# Shaping a minibinder against AN1-type zinc finger protein 1-like

The starting design was an 87-residue helical minibinder that laid its first and third helices against the target, the AN1-type zinc finger protein 1-like of Neognathae, possibly a single domain of it.

Target: TERIYFQVFLPKGNKEKSKPMFFCSKWSIGKVVDFAASIASLKNDNNKSTSQKLRLCHTASGEALPFEHTLETWLSDKAYPLYNGGNIILEYLDNDVLFIEDTESYFS

Starting binder: QEERREVERLLTFLYRFILEALEANLKEAGLSDEGVRLILSIFSKGYRRFRSSDRDKDEPNAFRALDELADEAIEKVLARLRRRRRQ

Folding the sequences together gives this model.
Amino acid sequence: TERIYFQVFLPKGNKEKSKPMFFCSKWSIGKVVDFAASIASLKNDNNKSTSQKLRLCHTASGEALPFEHTLETWLSDKAYPLYNGGNIILEYLDNDVLFIEDTESYFS
Amino acid sequence: QEERREVERLLTFLYRFILEALEANLKEAGLSDEGVRLILSIFSKGYRRFRSSDRDKDEPNAFRALDELADEAIEKVLARLRRRRRQ
Repeated sequence: TERIYFQVFLPKGNKEKSKPMFFCSKWSIGKVVDFAASIASLKNDNNKSTSQKLRLCHTASGEALPFEHTLETWLSDKAYPLYNGGNIILEYLDNDVLFIEDTESYFS
Repeated sequence: QEERREVERLLTFLYRFILEALEANLKEAGLSDEGVRLILSIFSKGYRRFRSSDRDKDEPNAFRALDELADEAIEKVLARLRRRRRQ
């Protein structure tokens, strides 16, 4: 089981812009989100019937990673691989929204 | 001269990055403040030895080396805690 590090960029408006964290490569994206939210003290009602979900999003495409995937699936992606030590975005999205339009604003 | 400064900046960045991740994750995992401090201290000691060594310090090698030091620090403290639990 490999440890994977990210600089996790937090939702817009958060006091902290980002935090370094690590996760197990075999965790589901849902578990990664839950753990990251707990570290950053973010409201996480993903297990409830709510209008928004807290999502882990790719920095290049802005796409929300499906909760049921494993982190290692995305480390081996040929088109847009995640990188150990790289960046990733954690953000609230409406349930019918699958991506962030402006990923660059998280890095300024 | 400039290349040496660039390596030093890389090492400082990687060290702080991993140190912060360790602190945040270990606290979330429920380790006591003293346990976290001990792990960070062991990691920092290992980092100082690595920094002064002849080992390769390009980004992939430095990142891997520091991550190995983090593993060693965690394992040393967890092994100690397991022994104390046994009494």

On binder helix 1, F17, I18, E20 and A21 covered the strand surface around target Y5 and P20. Further along, N25 hydrogen-bonded to the backbone of target F22, and E28 reached a target helix at F35, S38 and I39. From binder helix 3, F63 met target Y5 and N84, while D67 and D71 formed salt bridges with target R3.

All structures and outcomes here were computed, and no affinity was measured. Substitutions always refer to the binder, and each mutant was built from, and compared with, the best design so far.

## 1. F17->Y + F63->Y + D67->E

F17 touched target Y5, F6, Q7, P20 and G85, F63 met Y5 and N84, and D67 bonded to R3 and Y5. The modelled interface deteriorated sharply. Y17 lost target G85, Y63 left Y5, and E67 gave up both bonds. Binder Y63 and E67 hydrogen-bonded to target N84 instead, while I74 and E75 picked up R3. This rearrangement apparently could not replace the original fit.

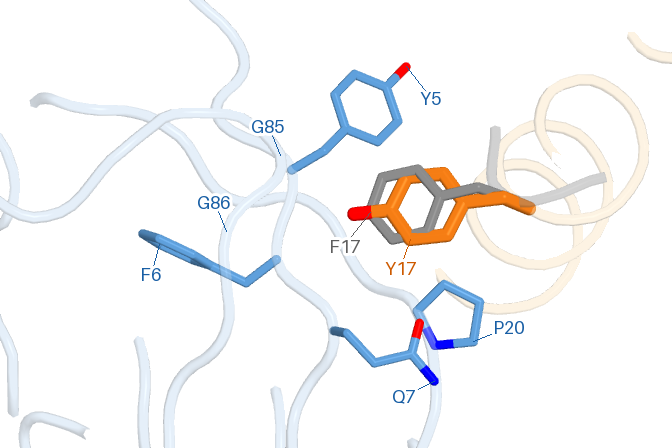
F17->Y beside target Y5, F6, Q7, P20 and G85, with the old side chain gray, the new one orange and target residues blue. Dashes in these pictures mark polar contacts in a single prediction; only those that persist from model to model count as bonds in the text.

## 2. N25->L + D67->E

N25 hydrogen-bonded to the target F22 backbone, and D67 held target R3 and Y5. Predicted binding was greatly reduced, and the model could not place the binder reliably. Leucine's side chain cannot hydrogen-bond, and the longer acid may also have fitted poorly.

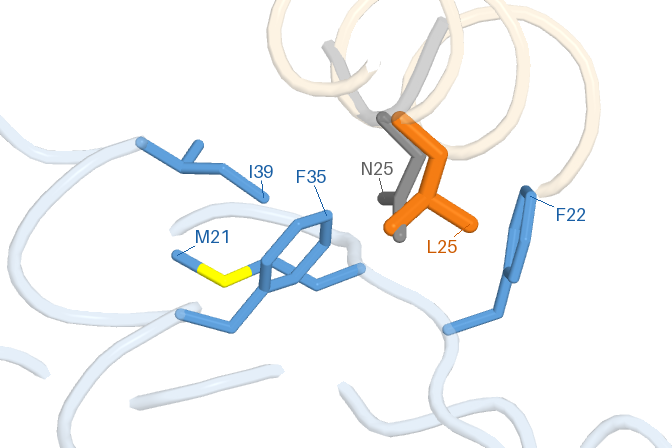
N25->L with target M21, F22, F35 and I39.

## 3. F17->R + L22->M + I74->V

F17 lay across the target patch around Y5 and P20, while L22 grazed target F22 and I74 grazed R3. The predicted effect was strongly negative, leaving no dependable complex. Replacing a well-surrounded aromatic ring with a charge was the likeliest cause, though it was not tested alone.

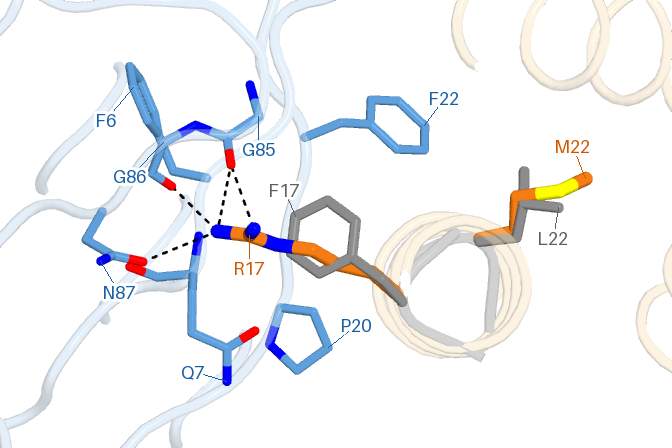
F17->R and L22->M with target F6, Q7, P20, F22 and G85.

## 4. E20->R + F63->I + I74->S

E20 rested on target P20, F63 met Y5 and N84, and I74 brushed R3. Predicted binding was essentially unchanged, so the starting design stayed. R20 still touched target P20, I63 kept only N84, and S74 made no lasting contact. These positions seemed tolerant, unless gains and losses cancelled.

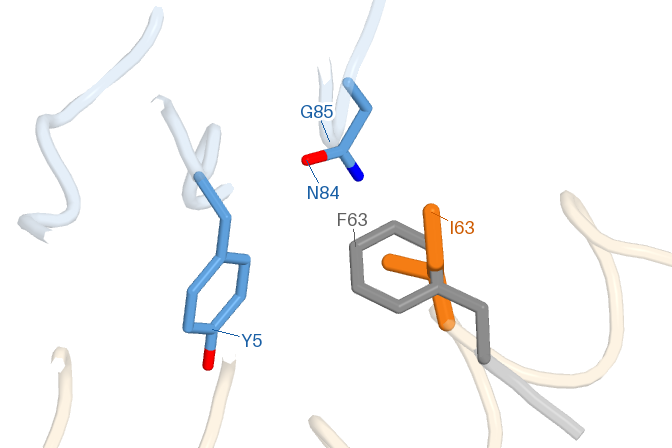
F63->I with target Y5, N84 and G85.

## 5. I18->A + I74->P

I18 leaned on target Y5, and I74 lay at the fringe near R3. This mutant was far less likely to bind, by the model, and its placement was uncertain. Alanine probably left the tyrosine less covered, and proline may have distorted helix 3.

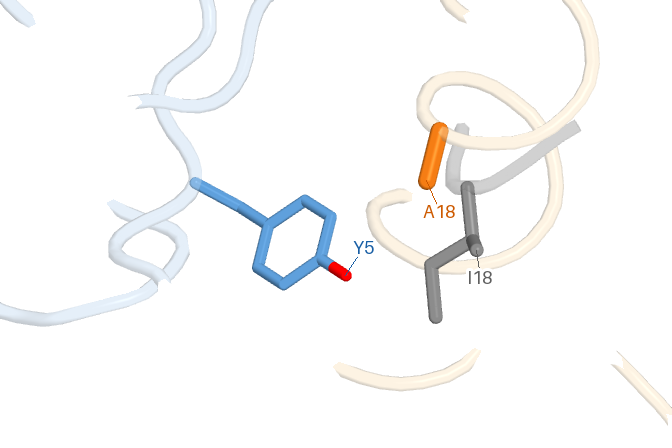
I18->A with target Y5.

## 6. A24->L + N25->S + F63->L

A24 only just reached target P20 and I39, N25 bonded to the F22 backbone, and F63 touched Y5 and N84. The modelled interface improved, making this the best design so far.

L24 lay against target K19 and I39, S25 kept the backbone bond and added F35, and L63 retained N84. Binder L22 and L26 now met target F22, although E28 lost some packing against S38. Leucine may have filled a gap while the smaller serine let the helix settle closer, but their contributions could not be separated.

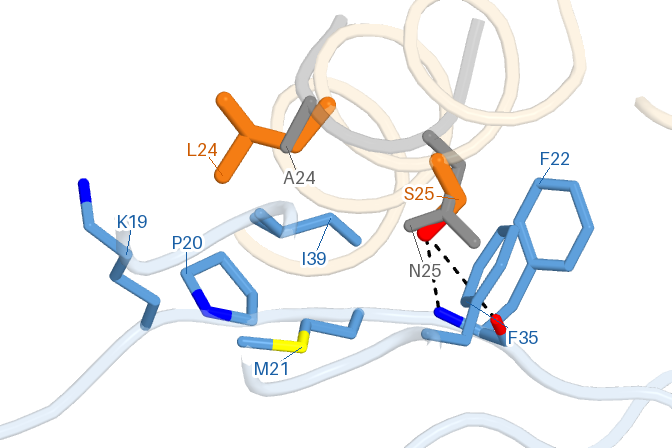
N25->S and A24->L with target K19, P20, M21, F22, F35 and I39.

## 7. A21->M + D67->N

A21 nestled against target Y5, P20 and M21, and D67 paired with R3. Predicted binding fell steeply, and no convincing arrangement emerged. Methionine probably crowded a space suited to a methyl group, and neutral asparagine could not sustain a salt bridge.

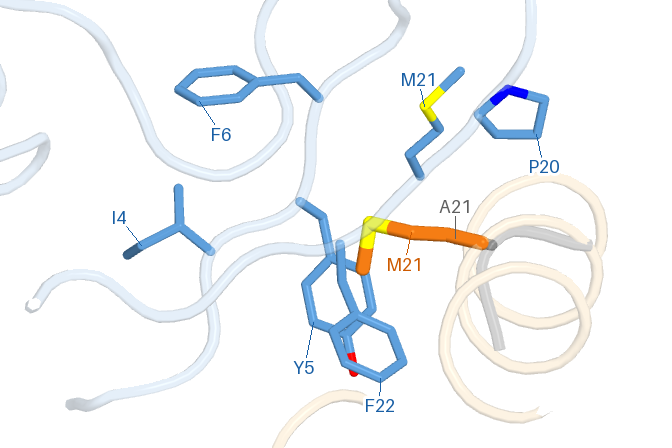
A21->M with target Y5, P20, M21 and F22.

## 8. A21->F + E28->Y

A21 sat among target Y5, P20 and M21, while E28 lay along F35 and I39 and hydrogen-bonded to S38. The predicted effect was heavily negative, with the binder's position unresolved. A ring at 21 may have pushed the helix away, although the tyrosine could also have contributed.

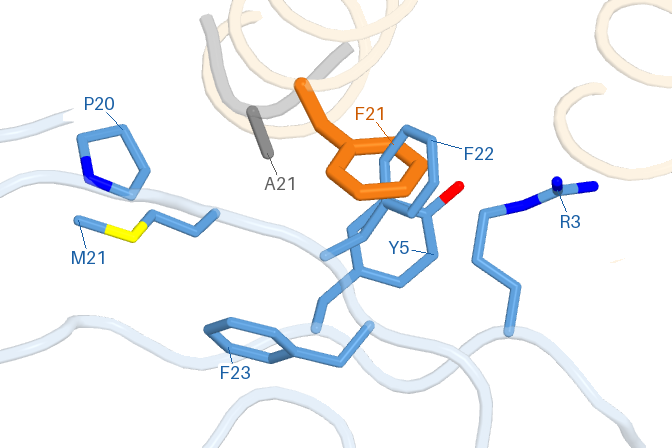
A21->F with target Y5, P20, M21 and F22.

## 9. S25->T + I42->L

S25 bonded to the target F22 backbone and touched F35, whereas I42, on helix 2, had no regular target contact. Predicted binding was reduced. T25 kept the bond and reached target I39, binder L24 shifted from I39 to P20, and E28 regained packing against S38. L42 stayed off the interface. The extra methyl group may have displaced L24, but the contacts did not clearly explain the loss.

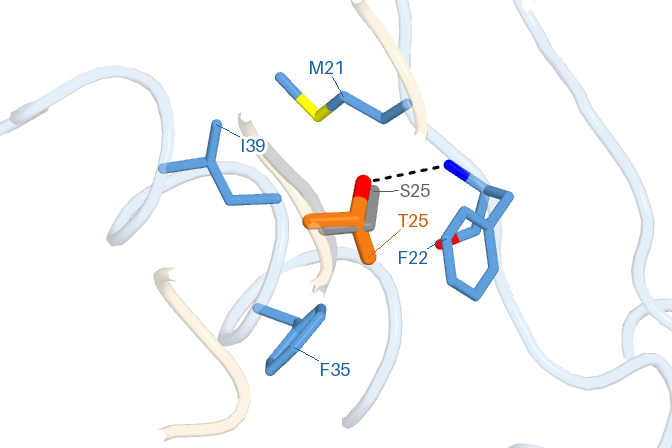
S25->T with target M21, F22, F35 and I39.

## 10. E28->R + A29->F

E28 contacted target F35, S38 and I39, and A29 skimmed F35. By the model, the mutant was much less likely to bind, and it found no reliable position. Charge reversal, added bulk or both may have upset the fit against the target helix.

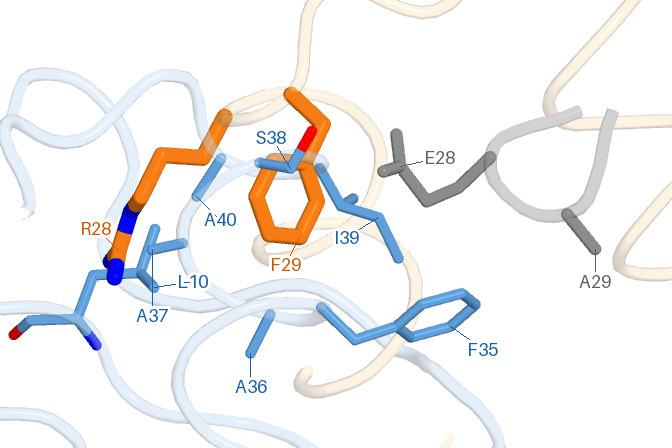
E28->R and A29->F with target F35, S38 and I39.

## 11. S25->V + E28->Y

S25 and E28 hydrogen-bonded to the target F22 backbone and to S38, respectively. The modelled interface deteriorated badly. Both new residues still touched the target, but both bonds vanished. Binder L24 also lost target I39, and L26 lost F22. Nonpolar contact apparently could not replace these polar anchors.

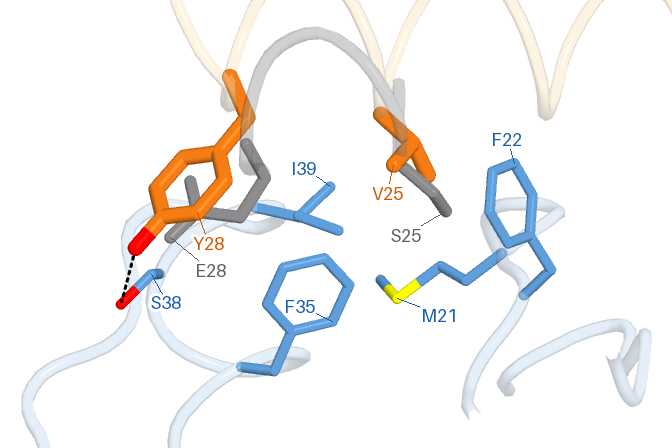
S25->V and E28->Y with target M21, F22, F35, S38 and I39.

## 12. E28->D + L63->I

E28 spanned target F35, S38 and I39, and L63 rested on N84. The predicted effect was strongly negative. Yet D28 kept the same partners and the hydrogen bond, while I63 drew back to a marginal touch. The contacts did not account for so large a drop. Isoleucine at 63 had been tolerated in mutant 4, which cast some suspicion on the shorter acid.

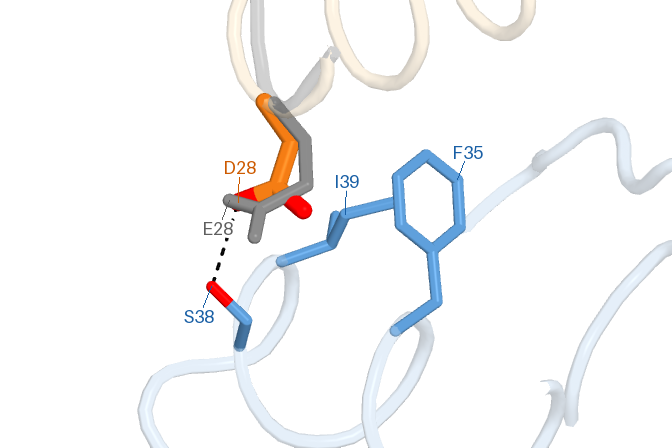
E28->D with target F35, S38 and I39.

## 13. S25->N + L26->R

S25 touched target F35 and bonded to F22, against which L26 also lay. Predicted binding dropped sharply, without a trustworthy complex. Asparagine had made the backbone bond in the starting design, so arginine seemed the likelier problem, though the reversion may also have undone a closer fit.

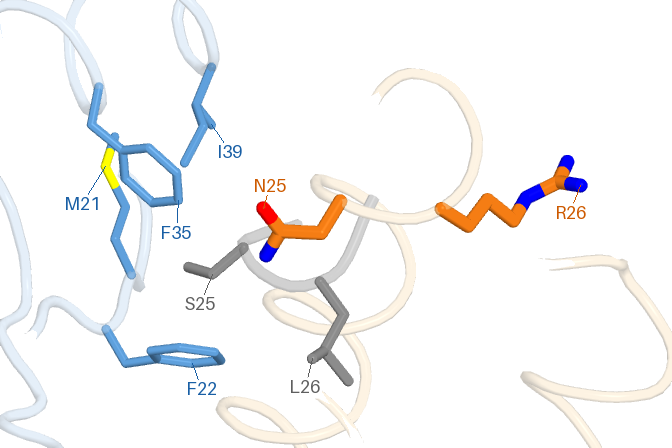
S25->N and L26->R with target M21, F22, F35 and I39.

## 14. E20->K + D71->E

E20 lay on target P20, and D71 formed a salt bridge with R3. The mutant was more likely to bind, by the model, and became the best design so far. K20 and E71 kept those same partners, so the contacts left the gain unexplained. Glutamate's longer reach may have eased the salt bridge, or lysine may have improved the charge balance.

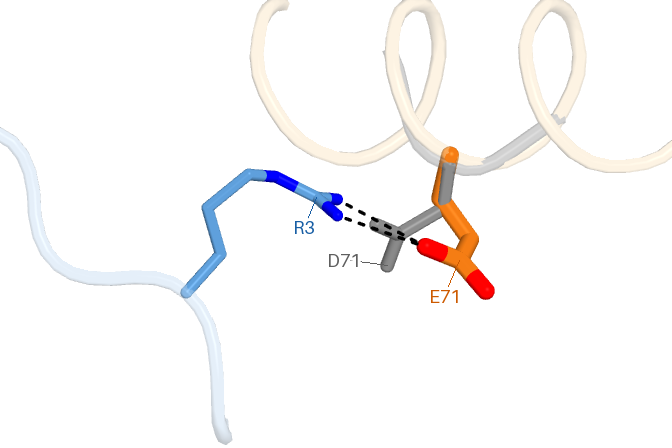
D71->E with target R3.

## 15. K20->W + A21->W

Both K20 and A21 touched target P20, with A21 also meeting Y5 and M21. Predicted binding was far lower, and the model settled on no clear placement. As with methionine and phenylalanine, bulk at 21 was the probable obstacle.

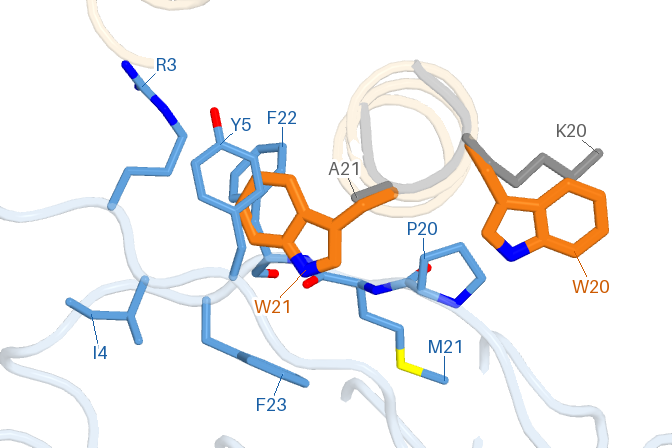
A21->W and K20->W with target Y5, P20, M21 and F22.

## 16. I18->V + E28->K + L63->N

I18 contacted target Y5, E28 held the helix at S38, and L63 met N84. The modelled interface deteriorated severely, leaving the binder's location in doubt. Lysine echoed the earlier charge reversal at 28, but reduced nonpolar surface at 18 and 63 could also have mattered.

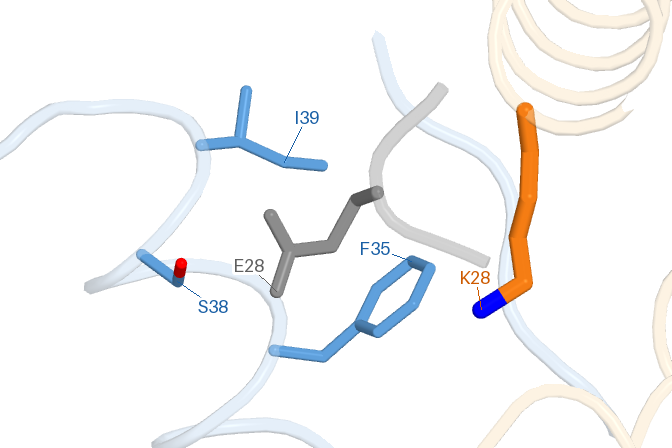
E28->K with target F35, S38 and I39.

## 17. I18->V + A29->L + Y47->F

I18 lay against target Y5, A29 grazed F35, and Y47, on helix 2, made no persistent target contact. The predicted effect was steeply negative, and no credible complex formed. Valine may have covered the tyrosine less well, while leucine may have crowded F35.

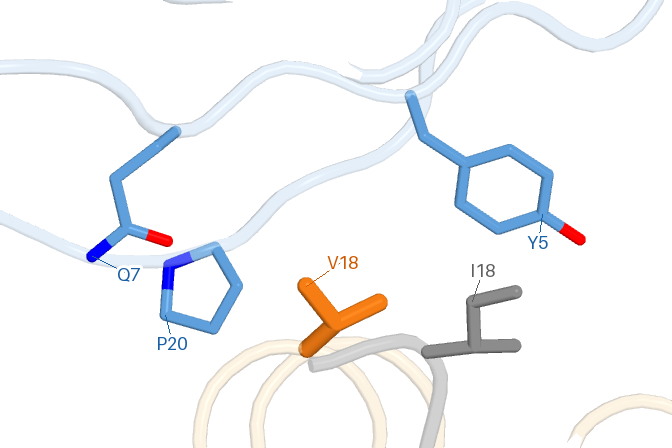
I18->V with target Y5, Q7 and P20.

## 18. V7->I + A29->L

V7 stood clear of the interface, and A29 lightly touched target F35. Predicted binding was again greatly reduced, with no secure placement. Since the change at 7 was mild and away from the target, this strengthened the inference that position 29 had little spare room.

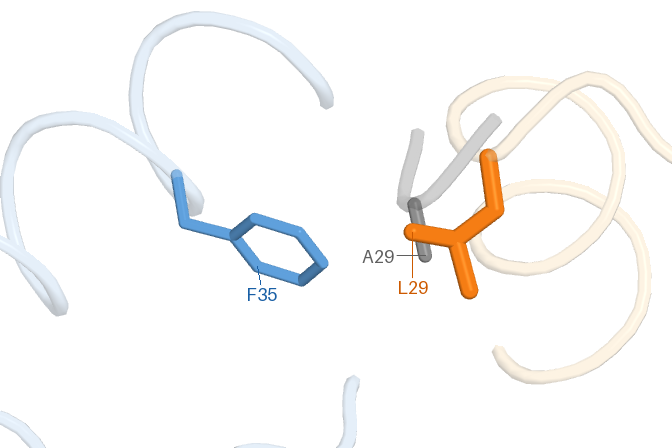
A29->L with target F35.

## What this target wants from a binder

The best design overall was mutant 14, carrying E20->K + A24->L + N25->S + F63->L + D71->E. Its interface was confidently modelled, and its predicted binding was greatly improved over the start.

Final binder: QEERREVERLLTFLYRFILKALELSLKEAGLSDEGVRLILSIFSKGYRRFRSSDRDKDEPNALRALDELAEEAIEKVLARLRRRRRQ

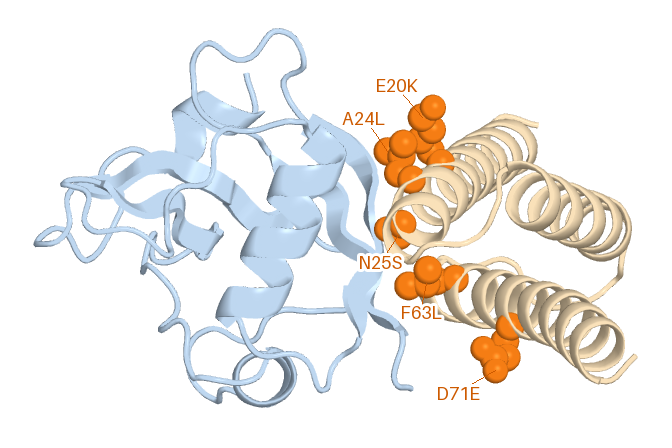
The final complex, with the target pale blue, the binder pale orange and side chains that differ from the start as orange spheres.

Because substitutions always came in groups, the preferences at single positions remain inferences. The predictions favor a close-fitting helix 1, with F17 and I18 covering the region around target Y5, and leucines at 22, 24 and 26 meeting target F22, K19 and I39. They favor alanine at 21 and 29, where every mutant with a larger residue fared far worse.

The preferred polar anchors are a small serine at binder 25 for the target F22 backbone, glutamate at 28 for S38, and the acids D67 and E71 for R3. Binder positions 20 and 63 appear more flexible, with lysine and leucine in the best combination.

The predictions argue against bulk at 21 or 29, trimming I18, positive charge at 17, 26 or 28, and nonpolar replacements at 25. Even conservative exchanges at 28 and 67 call for caution, since the length of an acid may matter as well as its charge.